Scientist: The target is an amino acid-binding ACT domain-containing protein from Pseudomonadota: MYDLQFHLMNRPGTLAELGEAMGRAGVPFEGGGVFSNGDQAIAHFLFLDGEAAARAAAEAGIPVIAIRNPLIRRLKQGTPGQLGAISRALAEAGVNVLVQYSDHRNRLVLICDQEDVARRVTEEWSVGDDLPIEAQ

The starting nanobody, numbered sequentially like the target, is: EVQLVESGGGLVQPGGSLTLSCAASGSISSAFFTAWYRQAPGKKRELVAGILKSGNTGYADSVKGRFTISRDNAKNSVYLQMNSLRAEDTAVYYCAVIPVSNTELGHWGQGTLVTVSS

Modelled complex:
């Protein structure tokens, strides 16, 4: 999984151009978000195939600003305060969250400045088969 | 920190050719994405061509068939061969090296000016 950062002009059609470029290349979006910042929009999108996404952006003339290594976690459904709890655990370990969004599978996507520390202190929210699943 | 220096810009007639070079101060063999961007007066910076760690390339539609990106990891250098140049190719051209990093943006050179004029 890769997060690609894009800077788009903050005007109608620029997100559509990016989405059409990925569609033409057969590159699915796995999650992300776009946030305006003056005359630009800062976009972060999650891709399984980061090389295919970077190539699709290049072919469309869309600048790729950065490529991030995301940490993916899952908050407990139906339990309020989980974002606060995971964010507090990161803060107490001195980890800064640079980017946060949700993917299309209701997973928490985090981009942190200290990835190994972030992975360790958030293990209780891991998404793999490494933890027992409570009976329904 | 990688530093990038572009060279090879200049004045060229329409239909002409130019080779741009980008010298890196360190290894670029592990870079995820290496690219050439350009910025014309009054326009936003746009991606022109990119080369991935795998060696796969991508081009803007406006330059396909005319421009070729290449990389020489032994020389820590990136090249842009520009053929059949047009007036609309006039811009400052920037080299970029984009690693996988949670804390860094891509690294950029200072740019080299290409002017296509009669």
């Amino acid at each position: 999984m890769y997060d690609l950062q894009f800077h788009l002009m903050n005007r109608p059609g620029t997100l559509a151009e990016l989405g059409e470029a990925m569609g033409r290349a057969g590159v699915p979006f796995e999650g992300g978000g776009v946030f305006s910042n003056g005359d630009q929009a800062i976009a972060h999108f999650l891709f399984l195939d980061g090389e295919a996404a970077a190539r699709a952006a290049a072919e469309a003339g869309i600048p790729v600003i950065a490529i991030r290594n995301p940490l993916i976690r899952r908050l407990k459904q139906g339990t309020p305060g989980q974002l606060g709890a995971i964010s507090r655990a990161l803060a107490e370990a001195g980890v800064n969250v640079l980017v946060q969004y949700s993917d299309h599978r209701n997973r928490l996507v985090l981009i942190c400045d200290q990835e190994d520390v972030a992975r360790r202190v958030t293990e209780e929210w891991s998404v793999g088969d490494d933890l027992p699943i409570e009976a329904q | 920190e990688v530093q990038l220096v572009e060279s090879g810009g200049g004045l060229v007639q329409p239909g002409g050719s130019l080779t741009l070079s980008c010298a890196a101060s360190g290894s670029i063999s592990s870079a995820f994405f290496t690219a050439w961007y350009r910025q014309a007066p009054g326009k936003k910076r746009e991606l022109v061509a990119g080369i991935l760690k795998s060696g796969n390339t991508g081009y803007a539609d406006s330059v396909k068939g005319r421009f070729t990106i290449s990389r020489d990891n032994a020389k820590n250098s990136v090249y842009l061969q520009m053929n059949s140049l047009r007036a609309e190719d006039t811009a400052v051209y920037y080299c970029a090296v984009i690693p996988v990093s949670n804390t860094e943006l891509g690294h950029w050179g200072q740019g080299t000016l290409v002017t296509v004029s009669s």

Colleague: Every structure and effect here comes from a computed prediction of the interface, not from measurement.

Scientist: In the binder's CDR3, Val100 touches target Tyr2 and Asn69, while Ser101 hydrogen-bonds through its backbone to target Ile67 and Arg68. What's the verdict on V100T/S101T?

Colleague: Unfavorable: predicted binding is weaker, so the start remains the baseline. Thr100 trades target Tyr2 for Arg68, and Thr101 loses the backbone bonds. Added polarity at 100 or branching at 101 may unsettle the loop.

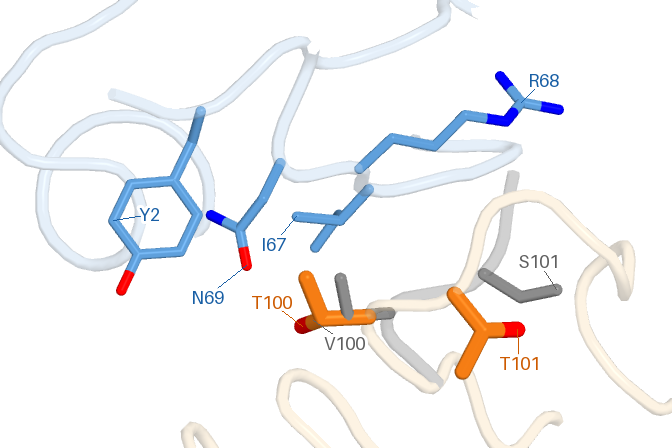
V100T/S101T is shown with old side chains in gray, new ones in orange, and target Tyr2, Ile67, Arg68 and Asn69 in blue. Here and below, any dashes link polar atoms that lie close in one sampled model; the description keeps to bonds found in a majority of the models.

Scientist: Phe32 in CDR1 rests against target Tyr2, Gly50, Glu51 and Ile67. If the binder carried F32S, would binding get stronger?

Colleague: No, it is predicted to weaken greatly. No reliable bound arrangement emerges, so the new contacts are unknown. A small, polar serine probably cannot fill the space the ring occupies.

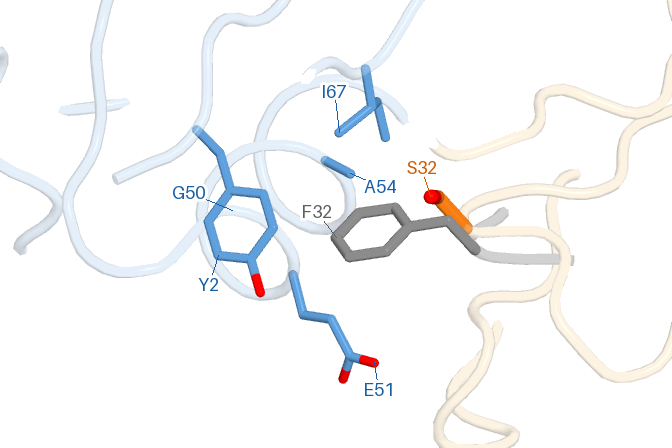
F32S is shown beside target Tyr2, Gly50, Glu51, Ala54 and Ile67.

Scientist: F32M/S54I replaces that same ring along with CDR2's Ser54, which hydrogen-bonds to target Glu51. Will it let the binder engage more strongly?

Colleague: No, much less strongly in the prediction, and again the binder's placement is uncertain. Methionine lacks the flat aromatic face and isoleucine lacks the hydroxyl; either loss could be responsible.

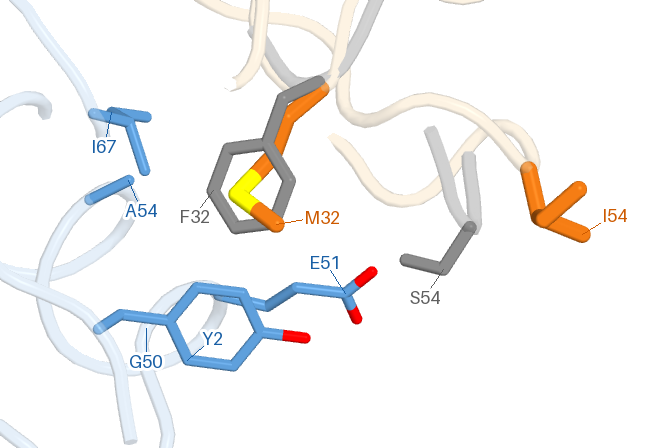
F32M/S54I appears with target Tyr2, Gly50, Glu51, Ala54 and Ile67.

Scientist: The backbone of Thr57 in CDR2 bonds to target Arg55, and binder Val100 meets target Tyr2 and Asn69. Would you keep T57E/V100I or drop it?

Colleague: Keep it; predicted binding improves, making this the baseline. Both positions retain their contacts. Binder Leu47 and Asn102 gain hydrogen bonds to target Gly61 and Glu115, respectively, while binder Phe33 leaves target Ala58. Glutamate may complement the positive Arg55, but its effect cannot be separated from the isoleucine's.

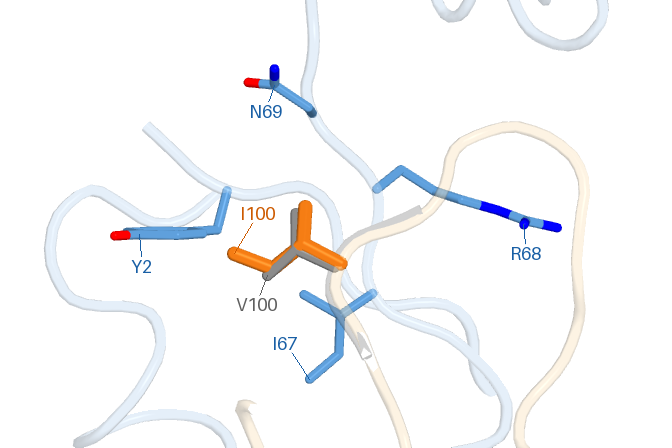
V100I is shown with target Tyr2, Ile67, Arg68 and Asn69.

Scientist: Leu52 in CDR2 touches target Glu51. Asn102 in CDR3 lies against target Ile111 and hydrogen-bonds with Arg68, Glu115 and the backbones of Asn69 and Cys112. Is L52I/N102H worth pursuing?

Colleague: No, it is expected to bind far worse. Ile52 still meets target Glu51, and His102 holds Asn69 and Glu115 but loses Arg68, Ile111 and Cys112. The ring may fit poorly where the compact amide sits, although L52I could contribute.

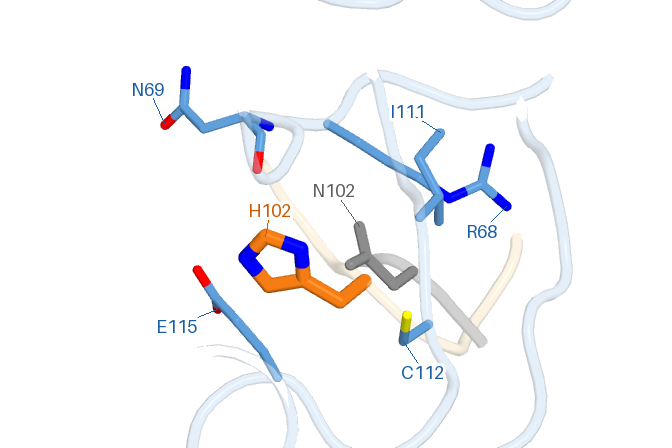
N102H is shown among target Arg68, Asn69, Ile111, Cys112 and Glu115.

Scientist: Pro99 in CDR3 only grazes target Ile67. Does the P99Y variant lose affinity?

Colleague: No, it gains predicted affinity and becomes the baseline. Tyr99 has just as little contact with target Ile67, so direct interactions don't explain the gain. Perhaps tyrosine better supports the loop's bound shape.

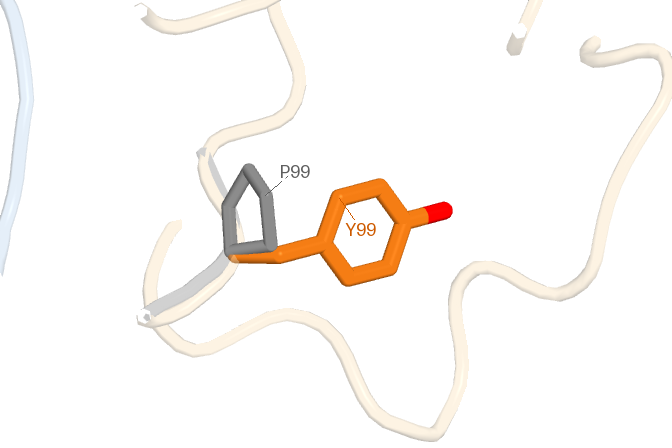
P99Y is shown with no target residue close enough to draw.

Scientist: Leu105 in CDR3 leans on target Ile65. What's the binding verdict on L105K?

Colleague: Indifferent: no real change is predicted, and the baseline keeps leucine. Lys105 touches target Ile65 and Ala66, its long hydrocarbon stem plausibly standing in for leucine. Elsewhere, binder Lys44 comes near the similarly charged target Arg11.

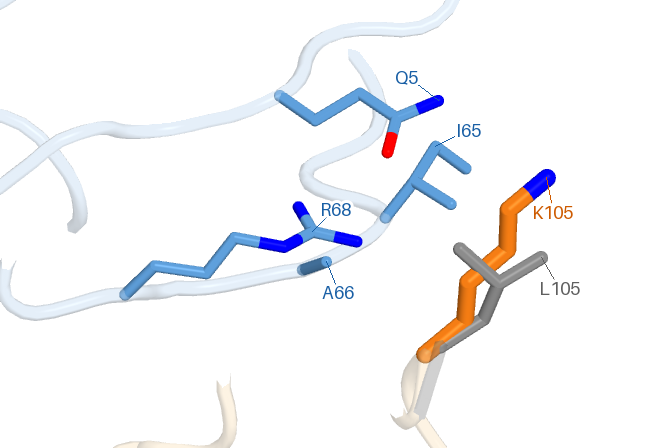
L105K appears beside target Gln5, Ile65, Ala66 and Arg68.

Scientist: Phe33 in CDR1 now contacts target Ala54, and binder Ser54 still bonds to target Glu51. With F33D/S54E, would binding get stronger?

Colleague: No, modelled binding weakens sharply, with no trustworthy placement of the binder. Asp33 would bring charge to a nonpolar patch, and Glu54 could repel target Glu51. Either might disrupt the interface.

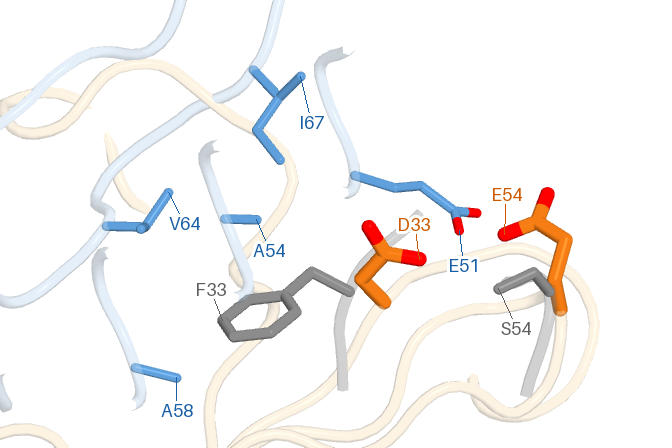
F33D/S54E is laid onto the earlier design's pose, with target Glu51, Ala54, Ala58, Val64 and Ile67.

Scientist: Binder Tyr99 makes only glancing contact with target Ile67. Will Y99E let the binder engage more strongly?

Colleague: No, far less strongly, according to the prediction. Glu99 also hardly reaches the target. Framework Trp108 loses target Ile65, while binder Phe33 gains target Val64. Those shifts don't readily explain so large a drop; an effect on CDR3's shape is possible.

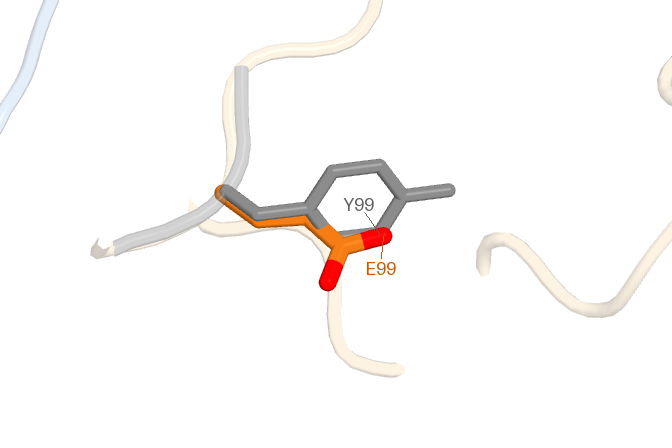
Y99E is shown without target residues, none being near enough.

Scientist: Gly58 in CDR2 lightly brushes target Arg55, Ala58 and Glu59. Would you keep G58Y or drop it?

Colleague: Drop it; predicted binding suffers. Tyr58 settles against target Arg55, but framework Tyr37 loses target Pro63 and its bond to Val64, and framework Leu47 loses its backbone bond to target Gly61. The added bulk seems to push the framework away.

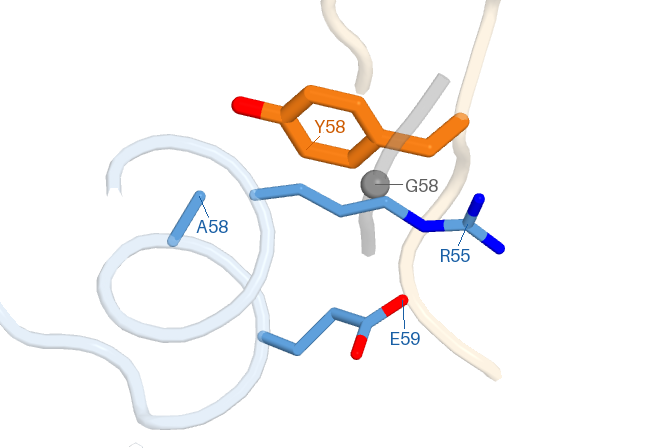
G58Y is shown next to target Arg55, Ala58 and Glu59.

Scientist: Binder Phe33 touches target Ala54, and binder Ile100 now meets target Tyr2, Arg68 and Asn69. Is F33M/I100V worth pursuing?

Colleague: Yes, it is predicted to bind better and becomes the baseline. Met33 contacts target Val64, Val100 keeps target Tyr2 and Asn69, and binder Asn102 gains close contact with Asn69. Flexible methionine may suit the nonpolar surface, but the return to valine could also matter.

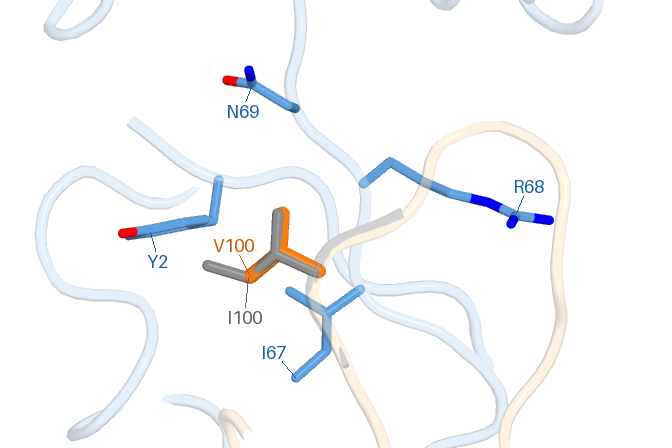
I100V appears with target Tyr2, Ile67, Arg68 and Asn69.

Scientist: Binder Leu105 still rests on target Ile65. Does L105M lose affinity?

Colleague: No, computed affinity is about preserved, and the baseline stays. Met105 contacts target Gln5 instead, while binder Asn102 loses its backbone bond to target Arg68. Together with the lysine result, this suggests that position 105 accepts different long side chains.

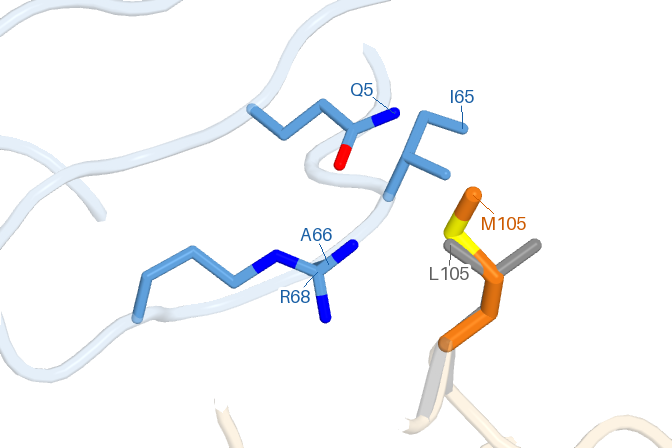
L105M is shown beside target Gln5, Ile65, Ala66 and Arg68.

Scientist: Binder Asn102 engages target Arg68, Asn69, Ile111, Cys112 and Glu115, and the backbone of CDR3's Glu104 bonds to Arg68. What's the verdict on N102D/E104D?

Colleague: Unfavorable: much weaker predicted binding. Asp102 retains only its backbone bond to target Arg68, and Asp104 scarcely reaches Ala66 and Arg68. Aspartate at 102 lacks the amide's hydrogen-bond donor and may repel target Glu115, though shortening residue 104 could hurt too.

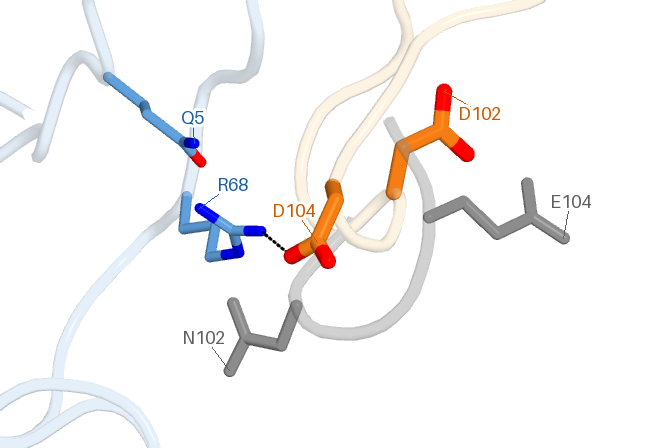
N102D/E104D is shown with target Gln5 and Arg68, the old binder laid onto the new pose.

Scientist: Y99V/N102M replaces that same asparagine plus binder Tyr99, which skims target Ile67. If the binder carried both replacements, would binding get stronger?

Colleague: No, it is expected to weaken greatly. Val99 remains peripheral. Met102 lies against target Ile111, Cys112 and Glu115 without the bonds to the Asn69 and Cys112 backbones, and binder Ser101 and Glu104 lose their bonds to target Arg68. Nonpolar contact may be a poor substitute for the amide, but removing Tyr99 could also be costly.

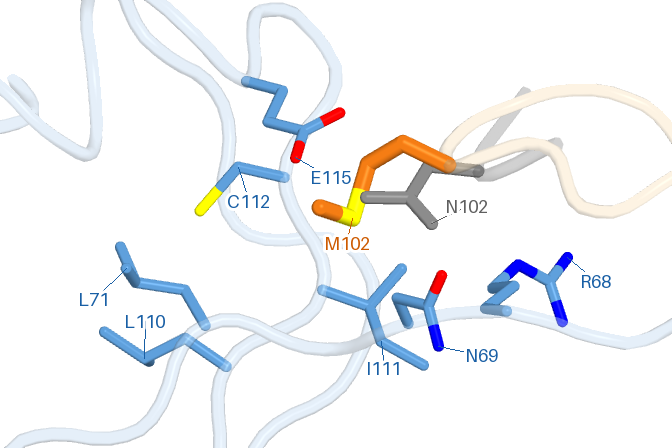
N102M is shown among target residues including Arg68, Asn69, Ile111, Cys112 and Glu115.

Scientist: Gly106 in CDR3 hydrogen-bonds backbone to backbone with target Ile65. Will G106D let the binder engage more strongly?

Colleague: No, predicted engagement is far weaker. Asp106 finds no stable partner, and binder Ile98, Val100 and Ser101 lose their links to target Ala66, Tyr2 and Arg68, respectively. New contacts, including binder Glu104 with target Gln5, don't compensate. Glycine probably permits a close approach to the strand that aspartate cannot match.

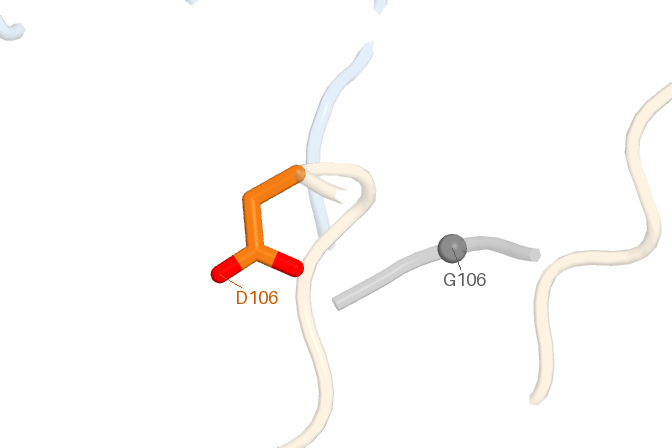
G106D is shown with the old binder laid onto the new pose and no target residue near enough to draw.

Scientist: Binder Leu52 contacts target Glu51, while binder Glu57 now only brushes target Arg55. Would you keep L52F/E57T or drop it?

Colleague: Either way; predicted binding hardly shifts, so the baseline stands. Phe52 spans target Glu51, Ala54 and Arg55, and Thr57 remains marginal. Binder Asn56 gains a hydrogen bond to target Glu51, and binder Lys64 a salt bridge to target Glu59. Losses may offset these gains: binder Phe32 leaves target Tyr2, and binder Ser54 loses its backbone bond to Glu51.

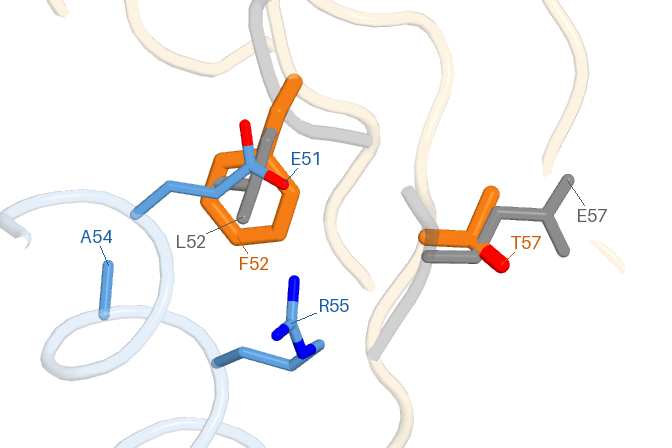
L52F/E57T appears with target Glu51, Ala54 and Arg55.

Scientist: Binder Asn102 bonds to target Arg68, Asn69 and Cys112, and its neighbor Thr103 touches target Asp113. Is N102G/T103S worth pursuing?

Colleague: No, it is predicted to bind far worse. Gly102 makes only faint contact. Ser103 gains a backbone bond to target Arg68, but binder Ser101 and Glu104 lose theirs. Removing the amide plausibly unmoors the loop, although T103S may share the blame.

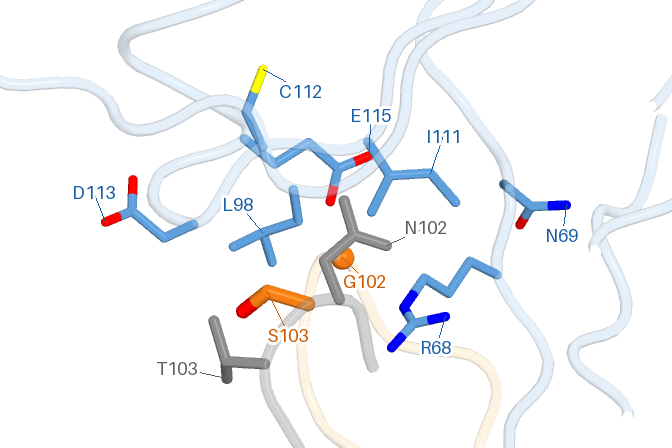
N102G/T103S is shown with target residues including Arg68, Asn69, Ile111, Cys112, Asp113 and Glu115.

Scientist: Which design ranks best overall?

Colleague: The one carrying F33M/T57E/P99Y, with valine back at 100. It ranks far above the start, with a confidently predicted interface. Its sequence is: EVQLVESGGGLVQPGGSLTLSCAASGSISSAFMTAWYRQAPGKKRELVAGILKSGNEGYADSVKGRFTISRDNAKNSVYLQMNSLRAEDTAVYYCAVIYVSNTELGHWGQGTLVTVSS

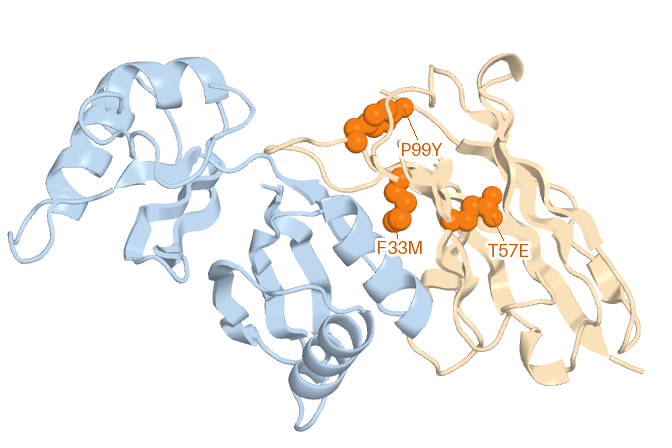
The whole complex shows the target in pale blue, the binder in pale orange and the F33M/T57E/P99Y side chains as orange spheres.

Scientist: So what does this target want from a binder?

Colleague: The predictions favor a CDR3 lying along the target strand from Ile65 to Arg68, held by backbone bonds from binder Ser101, Glu104 and Gly106 and nonpolar contacts from Ile98 and Val100. They favor glycine at 106 and asparagine at 102, though every replacement of that asparagine comes paired with another. Tyrosine at 99 beats proline and glutamate despite minimal contact, while 105 tolerates leucine, lysine or methionine.

Around the target helix, they favor a binder with aromatic Phe32, nonpolar Met33 and a small hydrogen-bond donor, Ser54, facing target Glu51. Binder Gly58 appears to leave room for framework Tyr37 and Leu47 to reach the target. The separate contributions of binder Met33, Ser54 and Glu57 remain unresolved.

They argue against shrinking binder residue 32 to serine, adding bulk at 58, or placing acidic side chains at 99 and 106, and, less certainly, at 33, 54 and 102.